# Editing a nanobody against a DUF2442 protein

The target is a DUF2442 domain-containing protein from Pseudomonas viridiflava.

Target sequence: MDSITEQDIAKAEGRMNERLKTGPYAVEAHYDRRVSRIIIVLNSGVELAIPPGSVEGLSDVRPDQLDNIEVSPSGLGLHFPELDADLYVPALLEGVLGSHSWMARQLGTKGGA

Starting nanobody, numbered sequentially along the chain: EVQVVESGGGLVQPGGSLRLSCAASGFAFGDNDITLGWYRQAPGNQHERVAIIGFGGSTKYPDSVKGRFTISRDNAKNTGYLQMNSLKSEDTAVYYCAAKDFLLVGTTYWGQGTQVTVSS

Structure prediction before any mutation:
């Protein structure tokens, strides 16, 4: 039995719990049509501006489908009510905008520098 | 153990109603980042989401069920619901509850499904 996998899971859960206690989280999010960006306001006051086309699940959507973004109680989840898409805020802070396969297709020539 | 369990499926005549339940254990809807959805799959078809309810209570339905199906959640009972009215033969499928928990790195918990059969 591979116990390393169980230790890795426990470490990942531990890191998530610490992030909830001390890390950045969203307090507000909306789509700004003037600049065609999803705006995410963090607890620090820092704003992230993310183009929908860079995000798996949000490319090729209409602007009205990006309205009424819901921020989860912890501030770590964003839910787009008109889409079958959700964003995990800590991943966005690390430049991860989709699944491993999505990012692999982007990182070979254009990935986050 | 974290899990969701569906119930309330069965045989019903066209035009009838059923209420499906999704009971969660091992986590609490009200204290966690939970988005709840109902999906269905008929033999030979791709699965289809028929309802979703978000963190703030927003709901969304595809045109195929809009006006007939209503999703809700009762955080105090740790249970989600799908009220299905005016059922049609094309609603026959296995219905699955899915709970997405962002506290565990965006993990989604699926139930085993409950059969809904609409026939004369």
């Amino acid at each position: 039995m591979d116990s390393i996998t169980e230790q890795d899971i426990a470490k990942a859960e531990g890191r998530m719990n610490e992030r909830l206690k001390t890390g950045p989280y969203a307090v507000e999010a909306h789509y700004d049509r003037r600049v065609s960006r999803i705006i995410i306001v963090l607890n620090s006051g820092v704003e992230l501006a993310i183009p929908p086309g860079s995000v798996e699940g949000l490319s090729d959507v209409r602007p009205d489908q990006l309205d009424n973004i819901e921020v989860s109680p912890s501030g770590l989840g964003l839910h787009f009510p008109e889409l079958d898409a959700d964003l995990y805020v800590p991943a966005l802070l690390e430049g991860v905008l989709g699944s491993h396969s999505w990012m692999a297709r982007q990182l070979g020539t254009k990935g986050g520098a | 153990e974290v899990q969701v369990v569906e119930s309330g499926g069965g045989l019903v005549q066209p035009g009838g109603s059923l209420r499906l339940s999704c009971a969660a254990s091992g986590f609490a809807f009200g204290d966690n980042d939970i988005t709840l959805g109902w999906y269905r799959q008929a033999p030979g078809n791709q699965h289809e989401r028929v309802a979703i309810i978000g963190f703030g209570g927003s709901t969304k339905y595809p045109d195929s069920v809009k006006g007939r199906f209503t999703i809700s959640r009762d955080n105090a009972k740790n249970t989600g619901y799908l009220q299905m009215n005016s059922l049609k033969s094309e609603d026959t499928a296995v219905y699955y509850c899915a709970a997405k928990d962002f506290l565990l790195v965006g993990t989604t918990y699926w139930g085993q499904g409950t059969q809904v059969t609409v026939s004369s």

Every structure here is computed, so each effect on binding is a prediction rather than a measurement.

## Across the three CDR loops

What does K to P at position 100, in the binder's CDR3, do? The starting design is the template, the best design so far, but it cannot be placed reliably on the target, so its contacts are unknown. The variant ranks worse, and its placement is also uncertain. Proline removes a positive charge and restricts the backbone, and either could be responsible.

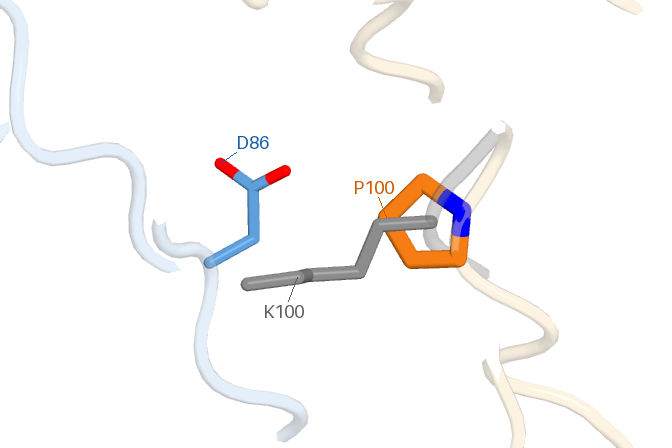
K to P at position 100 near target D86, with the old side chain in gray, the new one in orange and the target in blue. The close-ups each come from a single predicted structure, whose polar contacts are dashed; the text follows the consensus of the predictions, so the two can differ.

How does CDR1 respond to D to F at position 33? The aspartate has no established partner in the template. The predicted effect is negative. No dependable binding geometry emerges, though the position may prefer a small polar group to a hydrophobic ring.

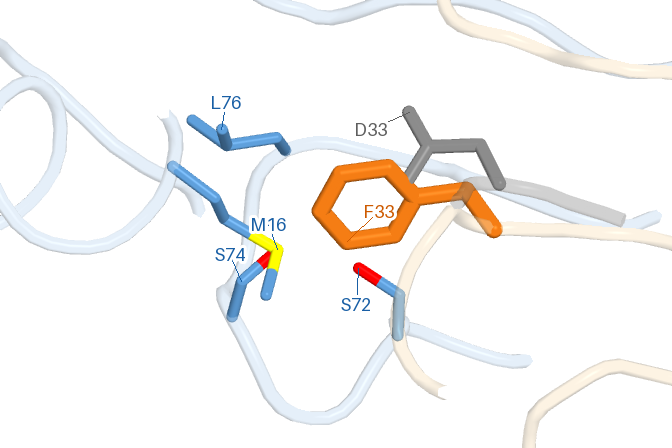
D to F at position 33, shown with target M16, S72, S74 and L76.

What about F to R at position 55, in CDR2, where the ring's contacts are likewise unknown? This variant ranks worse. The arginine cannot be located with confidence, but a flexible, charged side chain is plausibly a poor substitute for a flat, nonpolar one.

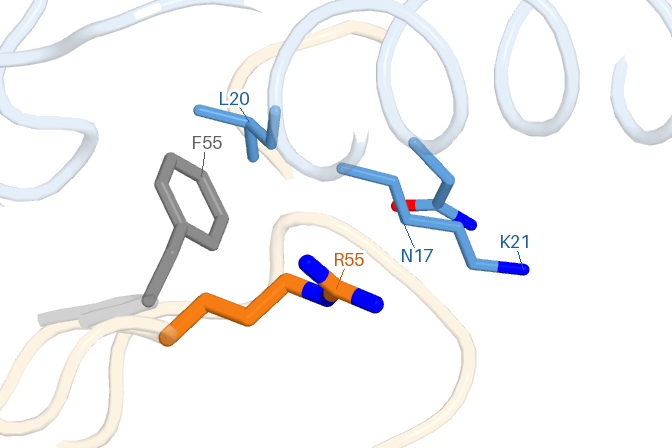
F to R at position 55, shown with target N17, L20 and K21.

What happens with K to R at position 100, again replacing a lysine with no known partner? The ranking stays about the same, the complex remains unresolved, and the template keeps its lysine. Since arginine is tolerated where proline is penalized, the position may need a positive charge, an ordinary backbone or both.

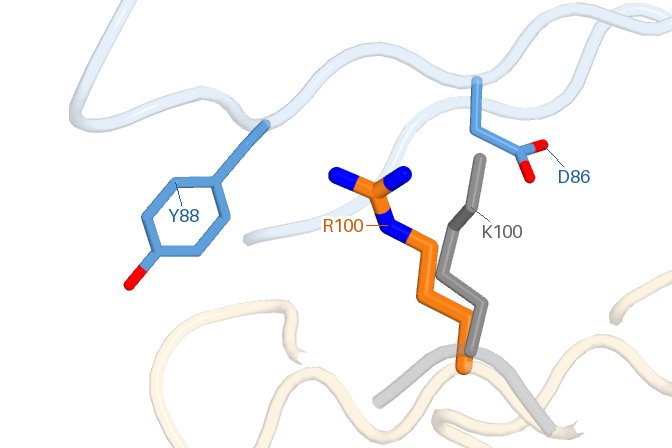
K to R at position 100, shown with target D86 and Y88.

Does V to I at position 105, further along CDR3, matter? The valine's contacts are undefined at this stage. The predicted effect is neutral, and the edit is set aside. The binder still has no clear placement, and one extra carbon on a branched side chain seems to change little.

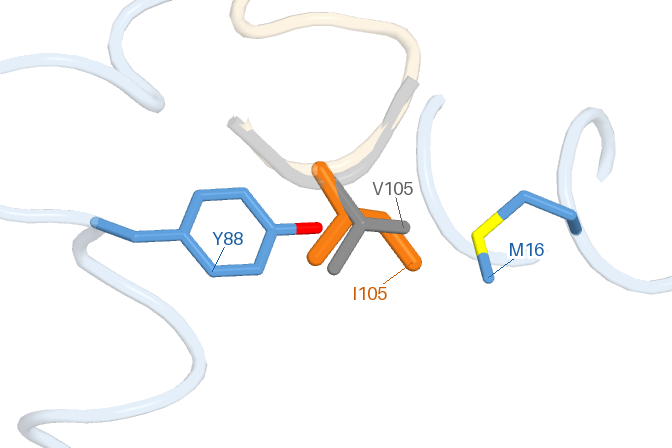
V to I at position 105, shown with target M16 and Y88.

How does T to S at position 35, in CDR1, fare? What the threonine touches is not established. The serine variant ranks worse, with no reliable contacts to explain why. Both residues carry a hydroxyl, so threonine's methyl group may add packing or help orient that hydroxyl.

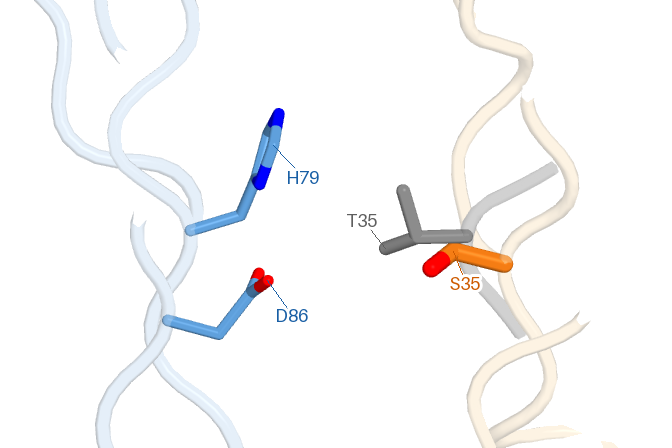
T to S at position 35, shown with target H79 and D86.

What comes of F to T at position 102, a CDR3 ring whose partners are still undefined? The predicted effect is negative. The variant's position on the target is uncertain too, but threonine offers much less nonpolar surface, which could account for the drop.

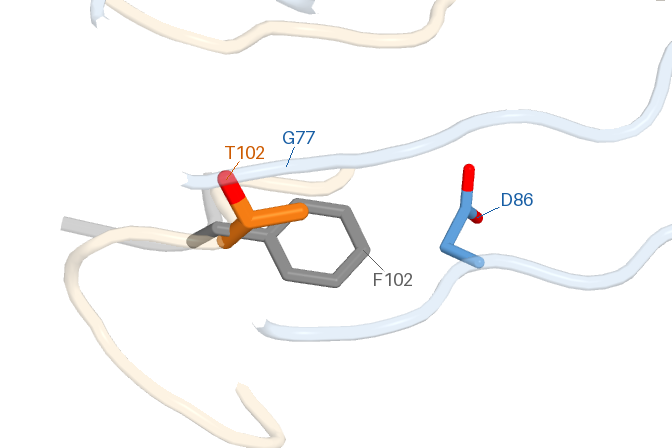
F to T at position 102, shown with target G77 and D86.

And D to Y at position 33, where the aspartate's contacts remain unknown? The variant ranks worse than the template and yields no trustworthy complex. Aromatic rings with and without a hydroxyl both lose ground here, suggesting that their bulk or the missing negative charge is the problem.

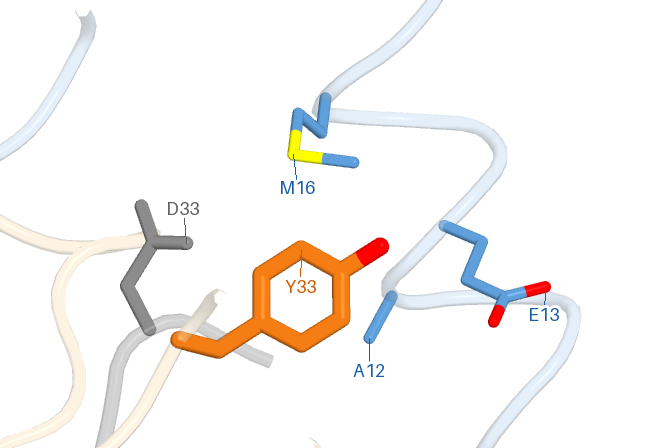
D to Y at position 33, shown with target A12, E13 and M16.

## The middle of CDR3

What follows from L to G at position 103? The edit strips away a side chain with no assigned contacts. The ranking is essentially unchanged, so the template keeps leucine. The binding geometry stays unclear, but the leucine appears to contribute little in this background.

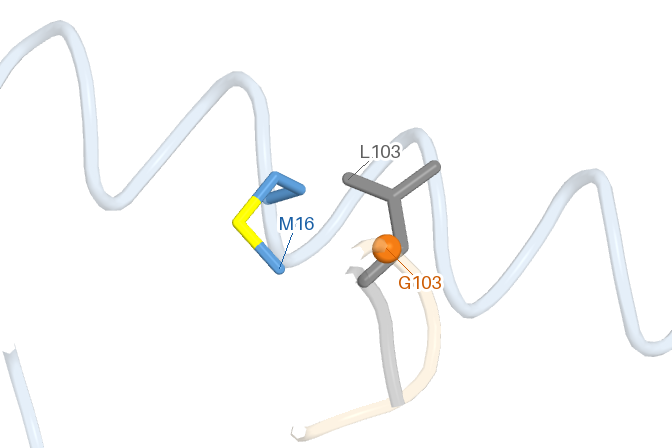
L to G at position 103, shown with target M16.

What if the same leucine, still without known partners, is enlarged through L to Y at position 103? The predicted effect is again neutral, and the edit is not kept. The tyrosine only grazes target M16 and S74. With glycine and tyrosine both tolerated, this position probably lies at the margin of the interface.

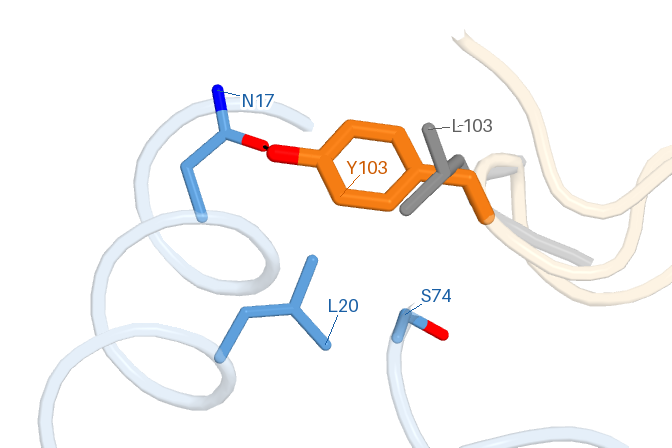
L to Y at position 103, shown with target N17, L20 and S74.

How about its neighbor, with L to S at position 104? This leucine has no defined contacts either. The variant ranks better and becomes the template, and its contacts can now be described. The serine itself makes no consistent contact with the target, so direct interactions do not explain the gain. A small polar residue may suit the loop's shape or its exposure to water.

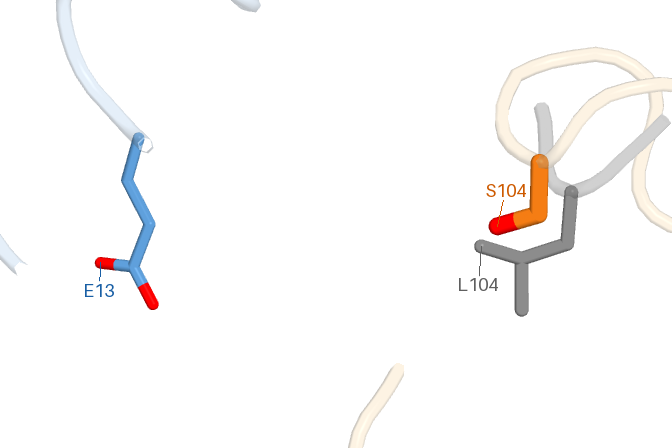
L to S at position 104, shown with target E13.

With binder S104 carried forward, what does V in place of the nearby ring do, as F to V at position 102? The phenylalanine rests against target L76, G77 and D86. The predicted effect is negative. The binder shifts, and the valine meets target G77, D86 and Y88. Binder L103 takes up contact with target L76, while binder D33 loses its packing against target S74. Valine, like threonine earlier, is probably too short to fill the space the ring covers.

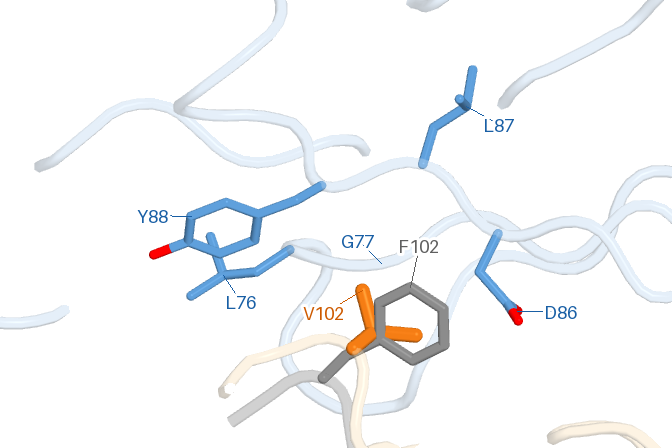
F to V at position 102, shown with target L76, G77, D86, L87 and Y88.

## CDR2 and the flank of CDR3

What is the effect of S to D at position 58, in CDR2? The serine hydrogen-bonds to target E70 and lies against target P81. This variant ranks far worse and can no longer be placed reliably. The likely cause is that a hydrogen-bond donor gives way to a negative charge beside a glutamate, turning attraction into repulsion.

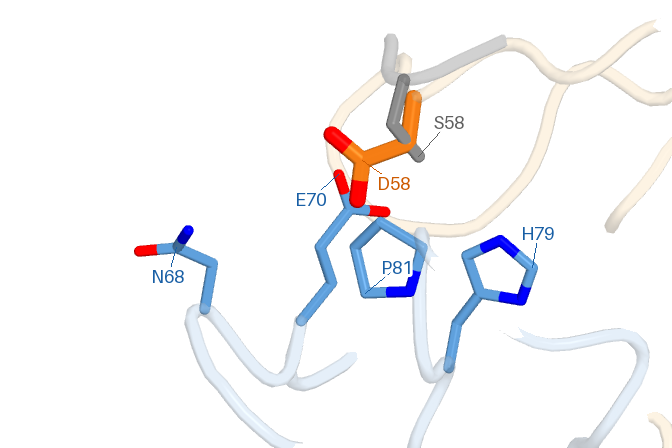
S to D at position 58, overlaid on the template's pose with target N68, E70, H79 and P81.

How does CDR3 take G to S at position 106? The glycine just brushes target Y88. The predicted effect is negative, and the modeled complex becomes uncertain. There may be little room for a side chain here, or the loop may need a backbone bend that glycine makes more easily.

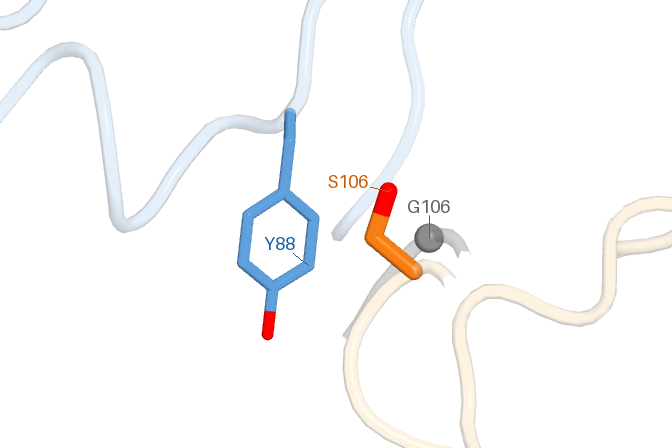
G to S at position 106, overlaid on the template's pose with target Y88.

Back in CDR2, what does G to Y at position 56 bring? The glycine hydrogen-bonds to target E70 through its backbone. The variant ranks better and takes over as the template. The tyrosine lies along target E70, V71 and P73 and hydrogen-bonds to the backbone of V71. Elsewhere, binder K60 gains contact with target P81, and binder L103 with target M16. Tyrosine probably suits this target loop because it offers both a broad packing surface and a polar partner for the exposed backbone.

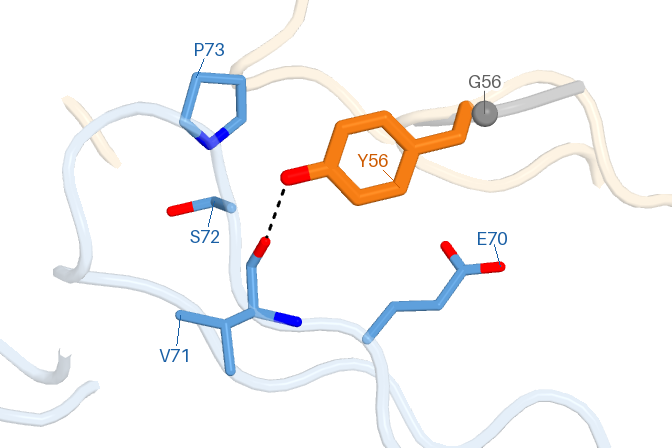
G to Y at position 56, shown with target E70, V71, S72 and P73.

What about another CDR2 glycine, with G to Q at position 54? In the template it makes only glancing contact with target E70 and H79. The predicted effect is strongly negative, and the binder loses its defined placement. Glutamine may crowd a spot where the loop passes close to the target, or it may distort the loop itself. Light contact does not necessarily mean spare room.

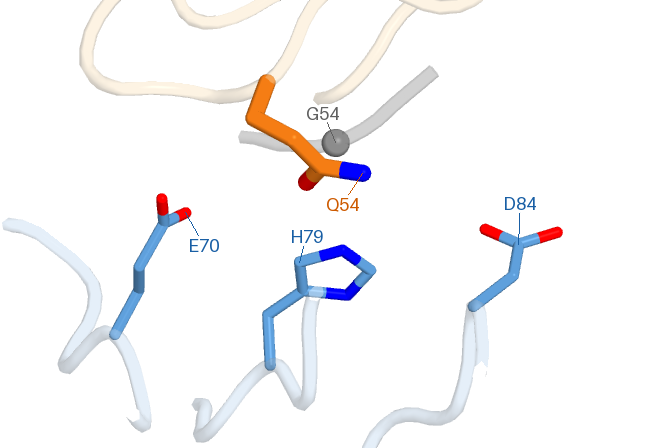
G to Q at position 54, shown with target E70, H79 and D84.

## Nonpolar contacts in CDR1 and CDR3

What does A to L at position 28, in CDR1, change? The alanine sits against target I9. The variant ranks about level with the template, which keeps alanine. The binder shifts, the leucine finds no lasting target contact, and binder framework residue R49 gains a hydrogen bond to the backbone of target P81. These changes may offset each other, or the original contact may matter little.

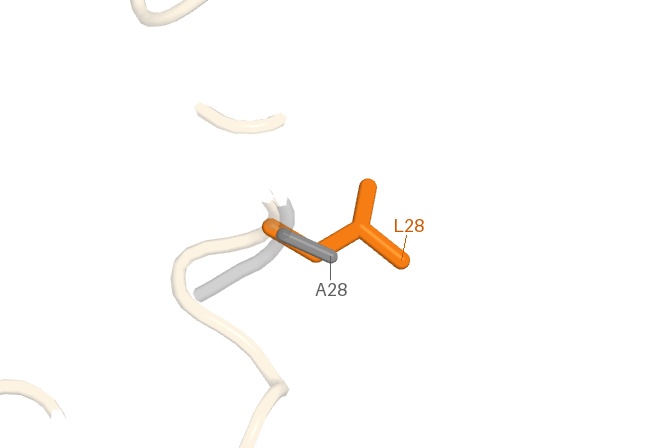
A to L at position 28, with no target residue near enough to draw.

How does V to A at position 105 turn out? The valine leans on target Y88. The predicted effect is positive, and the edit joins the template. Alanine keeps the contact with target Y88. Elsewhere, hydrogen bonds disappear between binder Y39 and target D84 and between binder R49 and the backbone of target L83, as does the packing of binder K60 against target P81. The contacts therefore do not explain the gain. Given that isoleucine brings no benefit in the starting design, a methyl group may be enough here and may let CDR3 settle more easily.

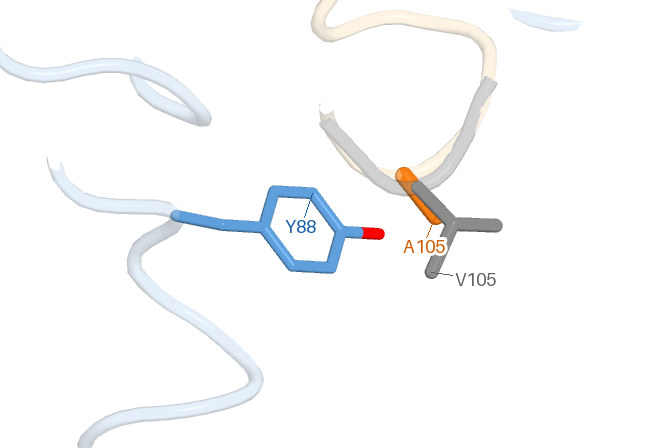
V to A at position 105, shown with target Y88.

## The interface as a whole

The best design overall combines L to S at position 104, G to Y at position 56 and V to A at position 105. It ranks far better than the start, and its interface is predicted with moderate confidence.

Its sequence is: EVQVVESGGGLVQPGGSLRLSCAASGFAFGDNDITLGWYRQAPGNQHERVAIIGFYGSTKYPDSVKGRFTISRDNAKNTGYLQMNSLKSEDTAVYYCAAKDFLSAGTTYWGQGTQVTVSS

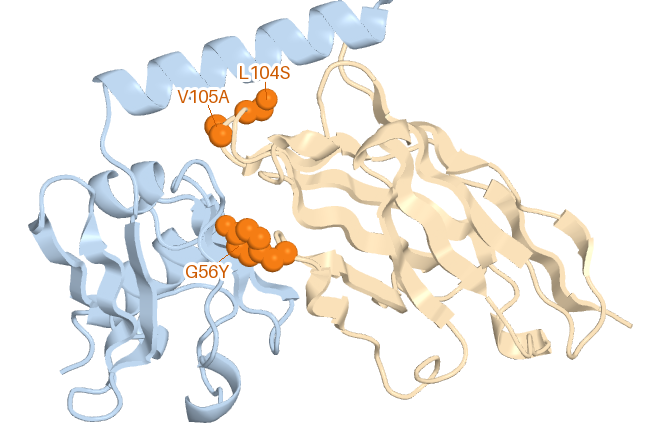
The whole final complex, with the target in pale blue, the binder in pale orange and the side chains that differ from the start as orange spheres.

Along the target's loops and strand from E70 to E82, the predictions favor a CDR2 that mixes aromatic and small residues. Binder F55 covers target E70, V71, S72, G77, L78 and H79, and binder Y56 extends the packing to target P73. Target E70 accepts hydrogen bonds from binder S58 and the backbone of binder F55. Position 58 appears to need a small, uncharged donor, and position 54 is best left as glycine.

In CDR1 and the framework, the modeled interface is largely polar. Binder D33 hydrogen-bonds to target S72 and S74, while binder T35 touches target H79 and hydrogen-bonds to target D86, which may explain why edits at both positions rank worse. Binder R49 forms a salt bridge with target D84, and binder I52 sits against target H79 and D84, though no variant tests these two residues.

In CDR3, the predictions favor phenylalanine at position 102, spanning target L76, G77, D86 and Y88, and a basic residue at position 100, beside target D86. Small residues are preferred from position 104 to 106. In this design, R15 on a target helix forms a salt bridge with binder D101 and a hydrogen bond with binder S104, a contact not seen consistently when the serine first appears. Binder positions 28 and 103 seem tolerant.

For this target, the predictions favor keeping the binder's rings at 55, 56 and 102 and its compact polar residues at 33, 35 and 58. They weigh against aromatics at 33, proline at 100 and serine at 106, and most heavily against glutamine's bulk at 54 or a negative charge at 58, next to target E70.